Editing a nanobody against an HSF-type DNA-binding domain-containing protein

The target is an HSF-type DNA-binding domain-containing protein from the gambiae species complex, or possibly one domain of it.

Target sequence: MAASELNVARLHFLLEVFEVAGNPENDSLKWSADGSLLIVNLPALALYLQSIISDPNPLVWFLQHLCGAGFAQCPLEAVGEAEYNAPPDHTVLFWHPHFHRNHAWFNYQWNSEHSPSPWHVPDNEE

Starting nanobody, numbered sequentially along the chain: QLQLVESGGGLVQAGGSMRLSCAASGSISGYLVGWHRQAPGKQRELVAAIKKDRTNYDDSVKGRFTISRDNTKNTVYLQMNSLKVEDTAVYYCARTRGRYFPAALYWGQGTQVTVSS

Backbone model:
């Protein structure tokens, strides 16, 4: 896939992620309070994806696409316990420097094929 | 096989307005449809997207461009106001192949927009 086609494909995937995370009636994805982290409710997301995509492993499919776009996982202590509804062992946090609720993420070129960073601690000398 | 046909492009003076149309040969209801543009020497970029009643815009066009749809005509529109020379590009319409988290797109052939000072 050419770099421009990969960028567009990822933009369309992330538009769907952004729509779901911005929907207060959806429990599968939400933004952290400051809008910098994507909070994933794993069982809710699996159930939601099972109804809308035909992949035999919908949650794995989604997480692979998210990691392929360069997202990194964050420790749960990056948010307060009141910020997520699911138990800690059902909750994961993801971060990308260019995908925030209140930032212009359309401007970023999402055509990188490099491996995602495995871990991000967002609270350091930002 | 879905076909998308863009129309409404042309030459316009800076500060002017123009409306682009993207007519689809099939349904756009429930699909994500985006307007992209490619200026000479630049990569194609997404400028606006719509799915149902949700819209998203690139910062460079917020407040000037409005994306909308008419599901009964299977058509998506881009109203462009306060046009700048920097908006000069070929504008492409794209619809996702599936309604949810799709990897593949259908593309139109594009319509040229030229903004003169």

All structures here are computed rather than measured, so every effect on binding is a prediction.

1. With phenylalanine in place of Ala103 and aspartate in place of Leu105, both in CDR3, the binder is predicted to bind less strongly. Its Ala103 has no steady contact, while Leu105 rests against target Val8 and His12. The variant cannot be placed reliably, so its contacts are unknown. A charge beside the target's valine may be costly, but the edits cannot be judged separately. The starting design remains the parent sequence, the best so far and the basis for the next edit.

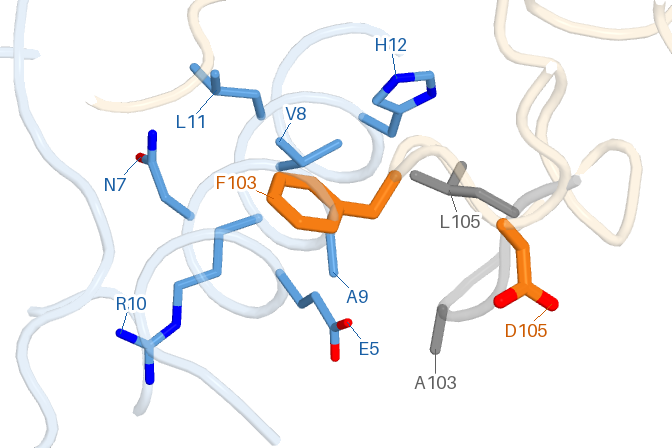
Phenylalanine in place of Ala103 and aspartate in place of Leu105, laid onto the earlier pose near target Val8, Ala9 and His12, with old side chains gray, new ones orange and target residues blue. Throughout, dashed lines are the polar contacts of just the one model drawn; the text follows the consensus of the predictions, so the two can differ.

2. The variant with glycine in place of Tyr100 in CDR3 is predicted to be a weaker binder than the parent sequence. The tyrosine lies against target Ile52, and without it no dependable pose emerges. In this sequence the loop may need that contact, or tolerate added flexibility poorly. The edit is dropped.

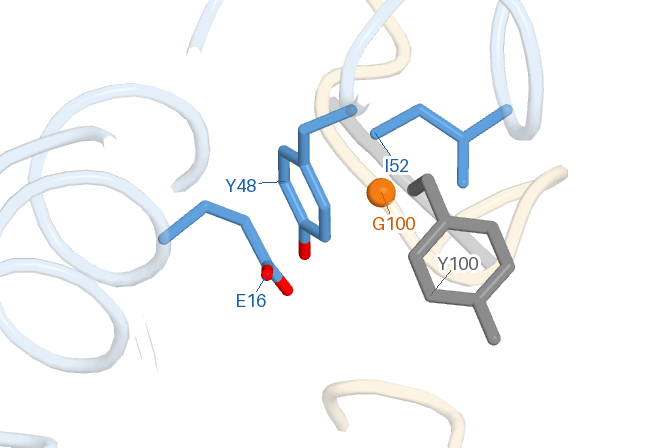
Glycine in place of Tyr100, with target Glu16, Tyr48 and Ile52.

3. With leucine in place of Arg54 in CDR2 and glutamate in place of Pro102 in CDR3, predicted affinity increases greatly. The arginine leans on target Glu19, whereas the leucine meets the nonpolar Leu15. The proline has no steady contact, but the glutamate's backbone hydrogen-bonds to target His12. Elsewhere, binder His36, Leu46 and Asp58 gain contacts with target Ser4, Asn7 and Gln109, respectively. Better hydrophobic matching and a backbone freed from proline's ring may both contribute. The pair enters the parent sequence.

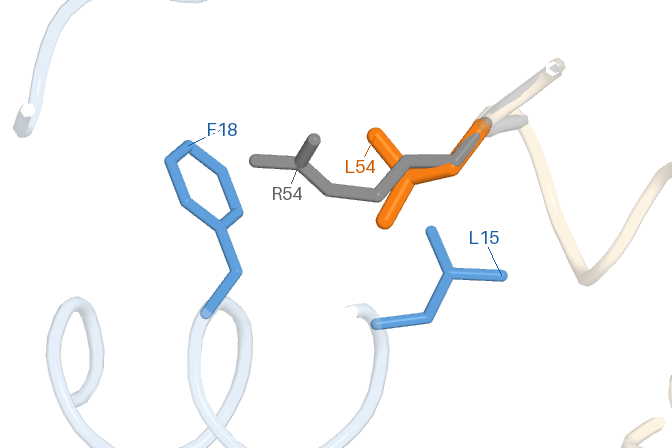
Leucine in place of Arg54, with the old binder laid onto the new pose near target Leu15 and Phe18.

4. The variant with isoleucine in place of Phe101 in CDR3 is classed as neutral for predicted affinity. Isoleucine keeps the ring's contacts with target Phe13, Glu16, Ile53 and Trp61, though not Ile52, and hydrogen bonds elsewhere to target Asn107 and Gln109 disappear. This largely hydrophobic patch apparently accepts a branched side chain too. The parent sequence keeps phenylalanine.

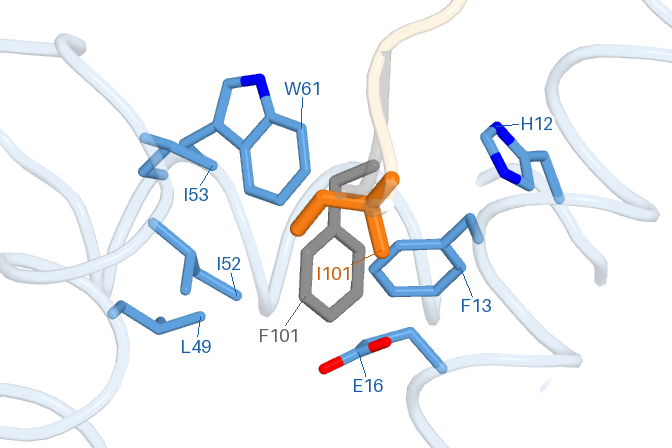
Isoleucine in place of Phe101, with target Phe13, Glu16, Ile52, Ile53 and Trp61.

5. Putting tyrosine in place of Lys51 in CDR2 is expected to make binding tighter. Lysine touches target Leu15, hydrogen-bonds to His12 and forms a salt bridge with Glu16. Tyrosine instead lies against target Leu15 and Phe106 and hydrogen-bonds to Glu19. Among other shifts, binder Leu32 reaches target Phe106, and binder Phe101 reaches target Val17. Contact with this nonpolar surface, without a charge to accommodate, may be worth more than the salt bridge. The edit is carried forward.

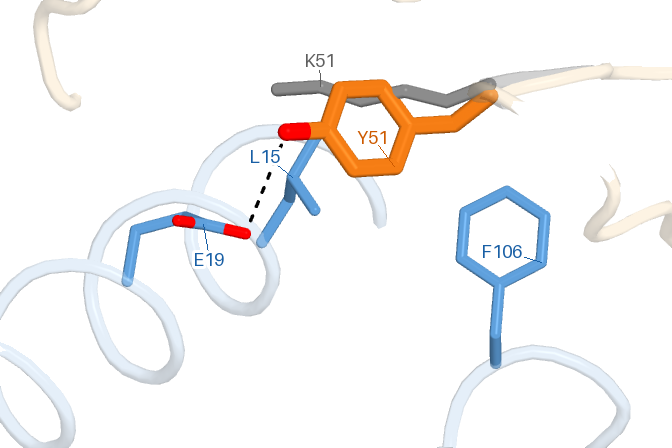
Tyrosine in place of Lys51, with the old binder laid onto the new pose near target Leu15, Glu19 and Phe106.

6. If the binder has glutamine in place of Tyr57 in CDR2, it is predicted to bind about as strongly. Tyrosine only grazes target Leu6 and Gln109, while glutamine makes a backbone hydrogen bond to that same Gln109. The side chain seems to matter little here, and the edit is not kept.

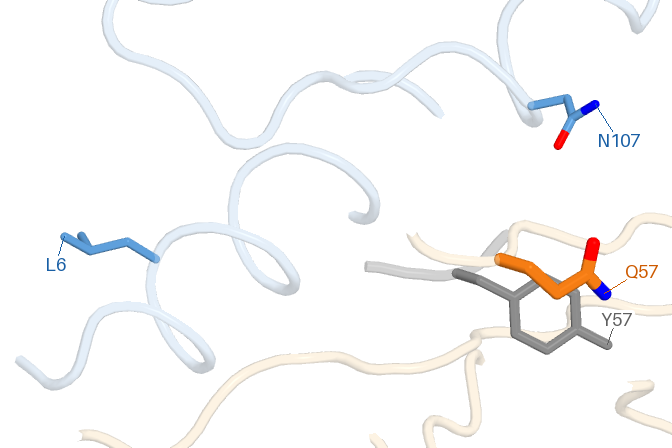
Glutamine in place of Tyr57, with target Leu6 and Asn107.

7. Built from the parent sequence, the variant with glutamine in place of Ala49 in CDR2 is the weaker binder in prediction. Alanine sits just within reach of target Leu11 and Phe106, and glutamine adds only faint contacts with Asn7 and Val8. Binder Lys52 gains a salt bridge to target Glu19, but binder Asn56 and Glu102 lose contacts with target Tyr108 and Trp61, respectively. A longer polar group may unsettle this nonpolar spot, and alanine stays.

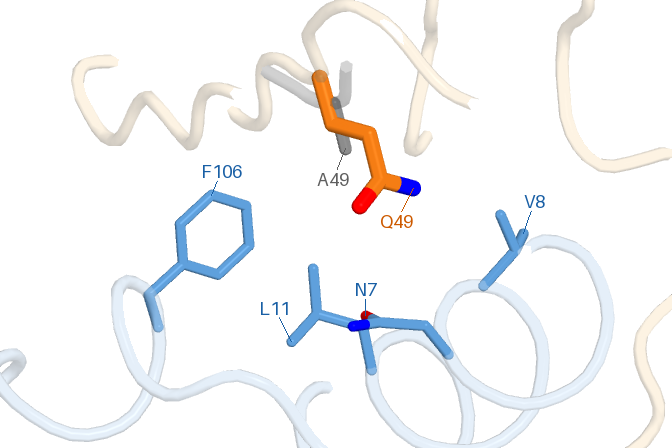
Glutamine in place of Ala49, with target Asn7, Val8, Leu11 and Phe106.

8. With glutamine in place of Tyr51 in CDR2, computed affinity is roughly maintained. Glutamine still touches target Leu15 but gives up Phe106 and the hydrogen bond to Glu19. The earlier gain at this position may therefore owe more to removing lysine than to adding a ring. The parent sequence retains tyrosine.

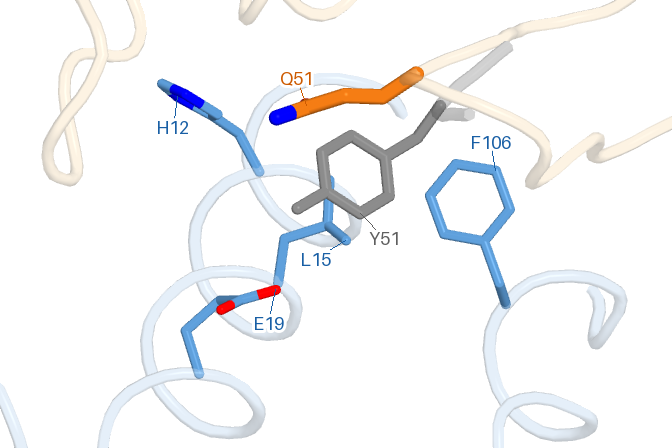
Glutamine in place of Tyr51, with target His12, Leu15, Glu19 and Phe106.

9. Isoleucine in place of Tyr100 and tryptophan in place of Phe101, both in CDR3, are together predicted to be affinity-neutral. Isoleucine keeps the backbone hydrogen bond to target His12 but loses the contact with Ile52. Tryptophan covers the same patch as phenylalanine and extends to target Val20. The edits may offset each other, or each may matter little. Neither is kept.

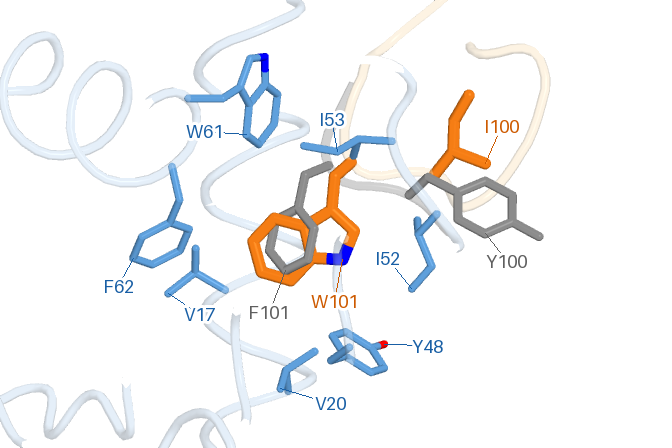
Isoleucine in place of Tyr100 and tryptophan in place of Phe101, with target Val17, Val20, Ile52 and Trp61.

10. Placing asparagine in place of Leu32 in CDR1 is expected to make binding much weaker. Leucine fits against target His12 and Phe106, whereas asparagine merely brushes these and nearby Val8 and Leu11. Binder Glu102 also loses its hold on target Ile53 and Ser54, although new hydrogen bonds to target Ser4 and Gln109 appear elsewhere. A polar amide probably cannot replace leucine's nonpolar packing against the target's rings. Leucine stays.

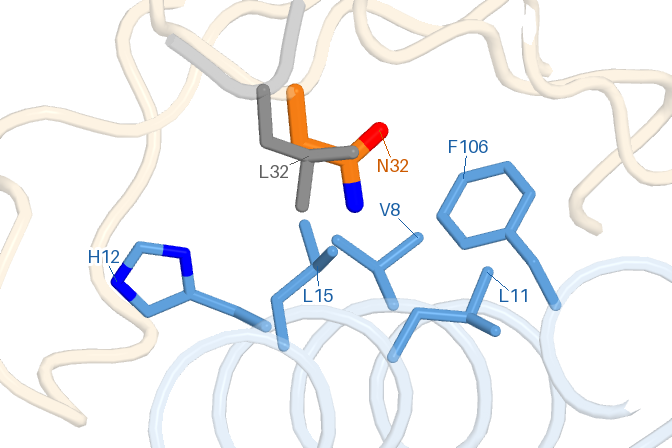
Asparagine in place of Leu32, with target Val8, Leu11, His12 and Phe106.

11. With serine in place of Tyr100 in CDR3, the binder is predicted to bind about as strongly. The backbone hydrogen bond to target His12 persists, and packing against target Ile52 gives way to a hydrogen bond with that residue's backbone. The ring appears dispensable in the current parent sequence, which is left unchanged.

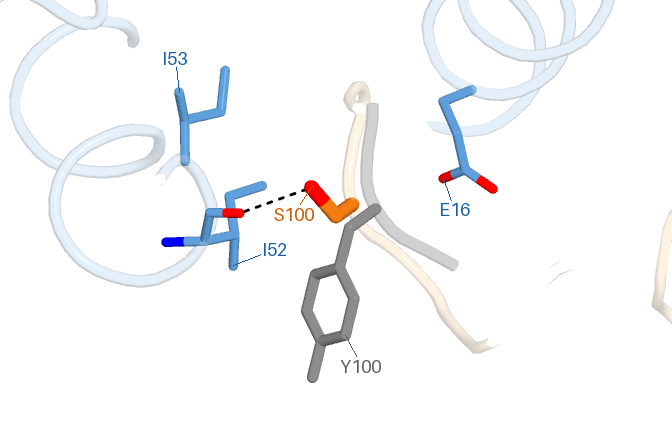
Serine in place of Tyr100, with target Glu16, Ile52 and Ile53.

12. The variant with threonine in place of Asn56 in CDR2 and histidine in place of Leu105 in CDR3 is modelled as the weaker binder. Asparagine touches target Leu6, Phe106 and Asn107 and hydrogen-bonds to the backbone of Phe106 and Tyr108. Threonine retains only the interactions with target Phe106. Histidine meets target Val8 more fully than leucine now does. The shorter reach of threonine is a plausible cause, but the pairing leaves this unproven. Both edits are dropped.

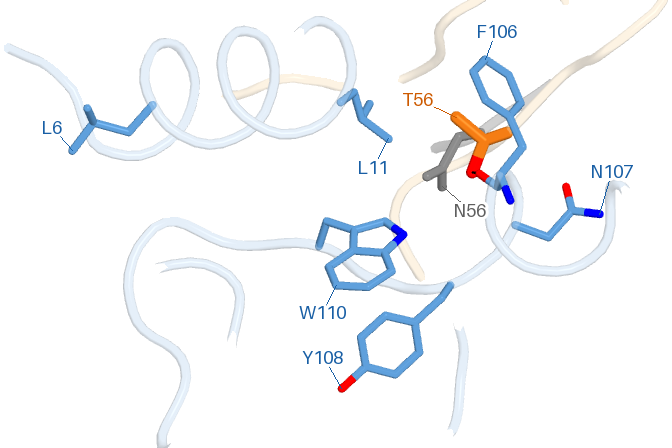
Threonine in place of Asn56, with target Leu6, Phe106, Asn107 and Tyr108.

13. With histidine in place of Phe101 in CDR3, predicted affinity stays about level. Phenylalanine nestles among target residues including Phe13, Val17, Tyr48, Leu49, Trp61 and Phe62, while histidine shows only a backbone hydrogen bond to target Glu16. The contacts do not explain why losing so much packing costs so little. The parent sequence keeps phenylalanine.

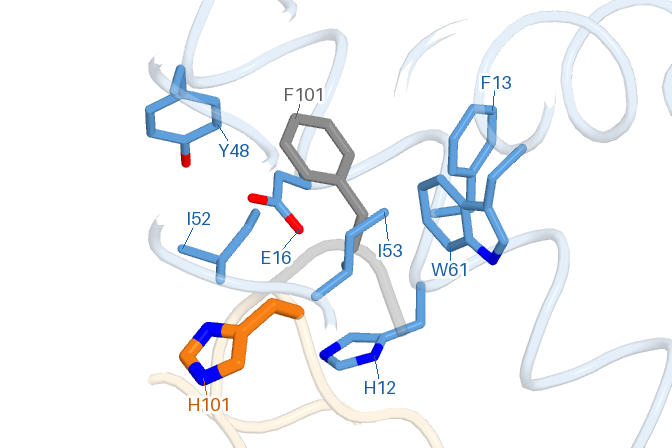
Histidine in place of Phe101, with target Phe13, Glu16, Tyr48 and Trp61.

14. The CDR2 variant with glutamine in place of Leu54 and leucine in place of Asn56 is classed as strongly reducing predicted affinity. Binder position 54 keeps target Phe106 but loses His103. Leucine at 56 touches target Leu11, Phe106 and Asn107, yet its side chain cannot make asparagine's hydrogen bonds to the target backbone. Either loss could be responsible, and neither edit is kept.

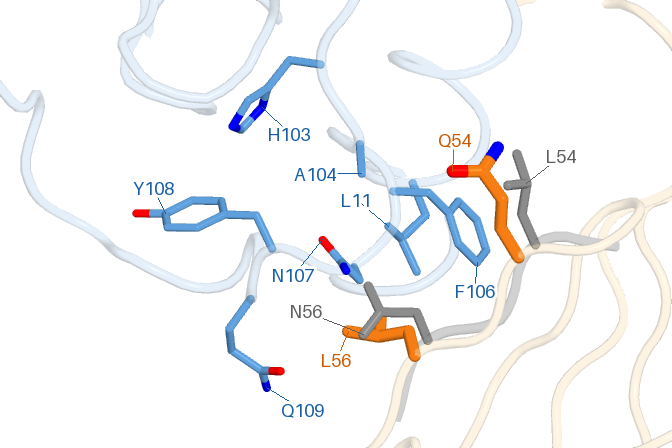
Glutamine in place of Leu54 and leucine in place of Asn56, with target Leu11, His103, Phe106, Asn107 and Tyr108.

15. Putting isoleucine in place of Gly98 in CDR3 is expected to make little difference to binding. Glycine skims target His12, and isoleucine hydrogen-bonds to it through the backbone. The added side chain finds no packing partner on the target, which may be why it brings no gain. Glycine stays.

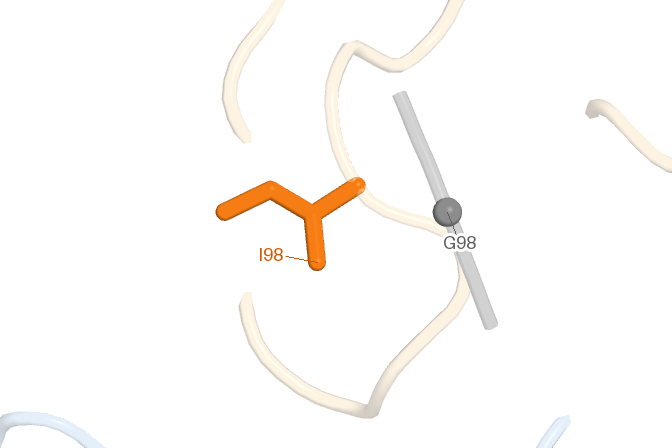
Isoleucine in place of Gly98, with no target residue near enough to be drawn.

16. If the current parent sequence has glycine in place of Tyr100, it is predicted to bind more strongly. Packing against target Ile52 is lost, but the backbone at this CDR3 position now hydrogen-bonds to target Glu16 as well as His12. Glycine may permit a shape that tyrosine, isoleucine and serine disfavor. The same edit is unfavorable in variant 2, before the changes at binder positions 51, 54 and 102, so its effect appears to depend on context. This time it is carried forward.

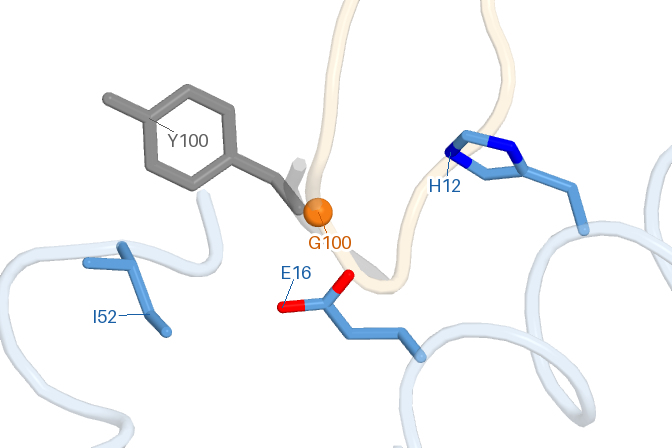
Glycine in place of Tyr100, with target His12, Glu16 and Ile52.

17. With valine in place of Thr55 in CDR2, the variant is predicted to be neither clearly stronger nor weaker than the parent sequence. These similarly shaped residues both make only glancing contact with target Phe106 and Asn107, so the hydroxyl probably contributes little. The edit is not kept.

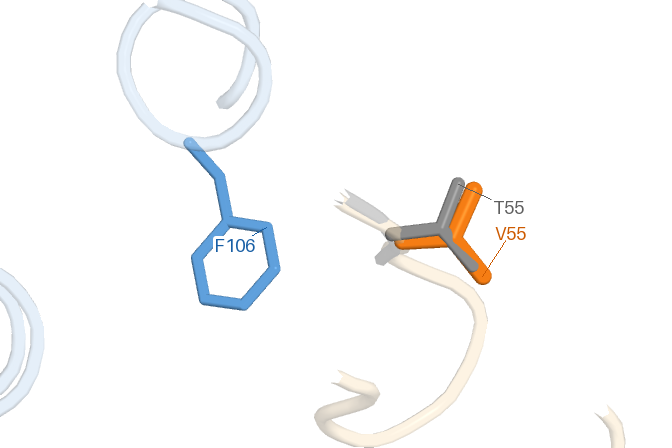
Valine in place of Thr55, with target Phe106.

The best design is variant 16, with tyrosine in place of Lys51, leucine in place of Arg54, glycine in place of Tyr100 and glutamate in place of Pro102. It is predicted to bind far better than the starting nanobody, and its interface is modelled with confidence.

Final sequence: QLQLVESGGGLVQAGGSMRLSCAASGSISGYLVGWHRQAPGKQRELVAAIYKDLTNYDDSVKGRFTISRDNTKNTVYLQMNSLKVEDTAVYYCARTRGRGFEAALYWGQGTQVTVSS

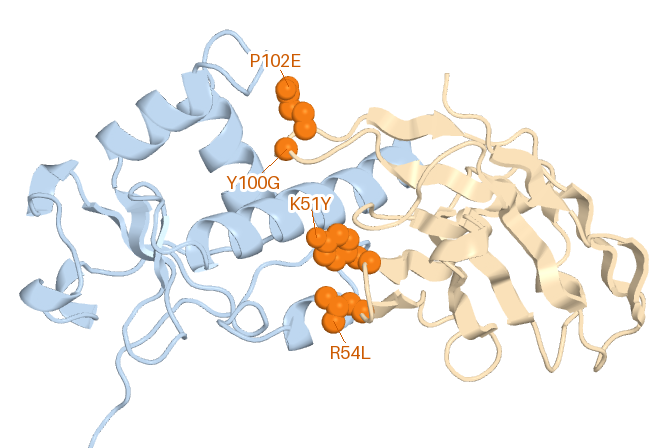
The whole final complex, with the target pale blue, the binder pale orange and the side chains that differ from the start as orange spheres.

The predictions favor a binder that covers target Leu11, His12, Leu15 and Phe106 with uncharged, largely nonpolar side chains. On the binder, this means leucine at 32, tyrosine or glutamine at 51 and a small residue at 49. They also favor binder Leu54 against target His103 and Phe106, and binder Asn56 bonded to the target backbone at Phe106 and Tyr108, though the evidence for both comes from paired edits.

In CDR3, the predictions favor glycine at 100, whose backbone meets target His12 and Glu16, provided the other retained edits are present. These include binder Glu102, which engages target Ile53, Ser54 and Trp61. Binder Phe101 fills the hydrophobic patch around target Phe13 and Trp61, yet tolerates the replacements tried, as do binder positions 55, 57 and 98. The edits to avoid are a polar amide at 32 or 49, a return to lysine at 51, and the tested pairs that remove binder Asn56 or Leu105.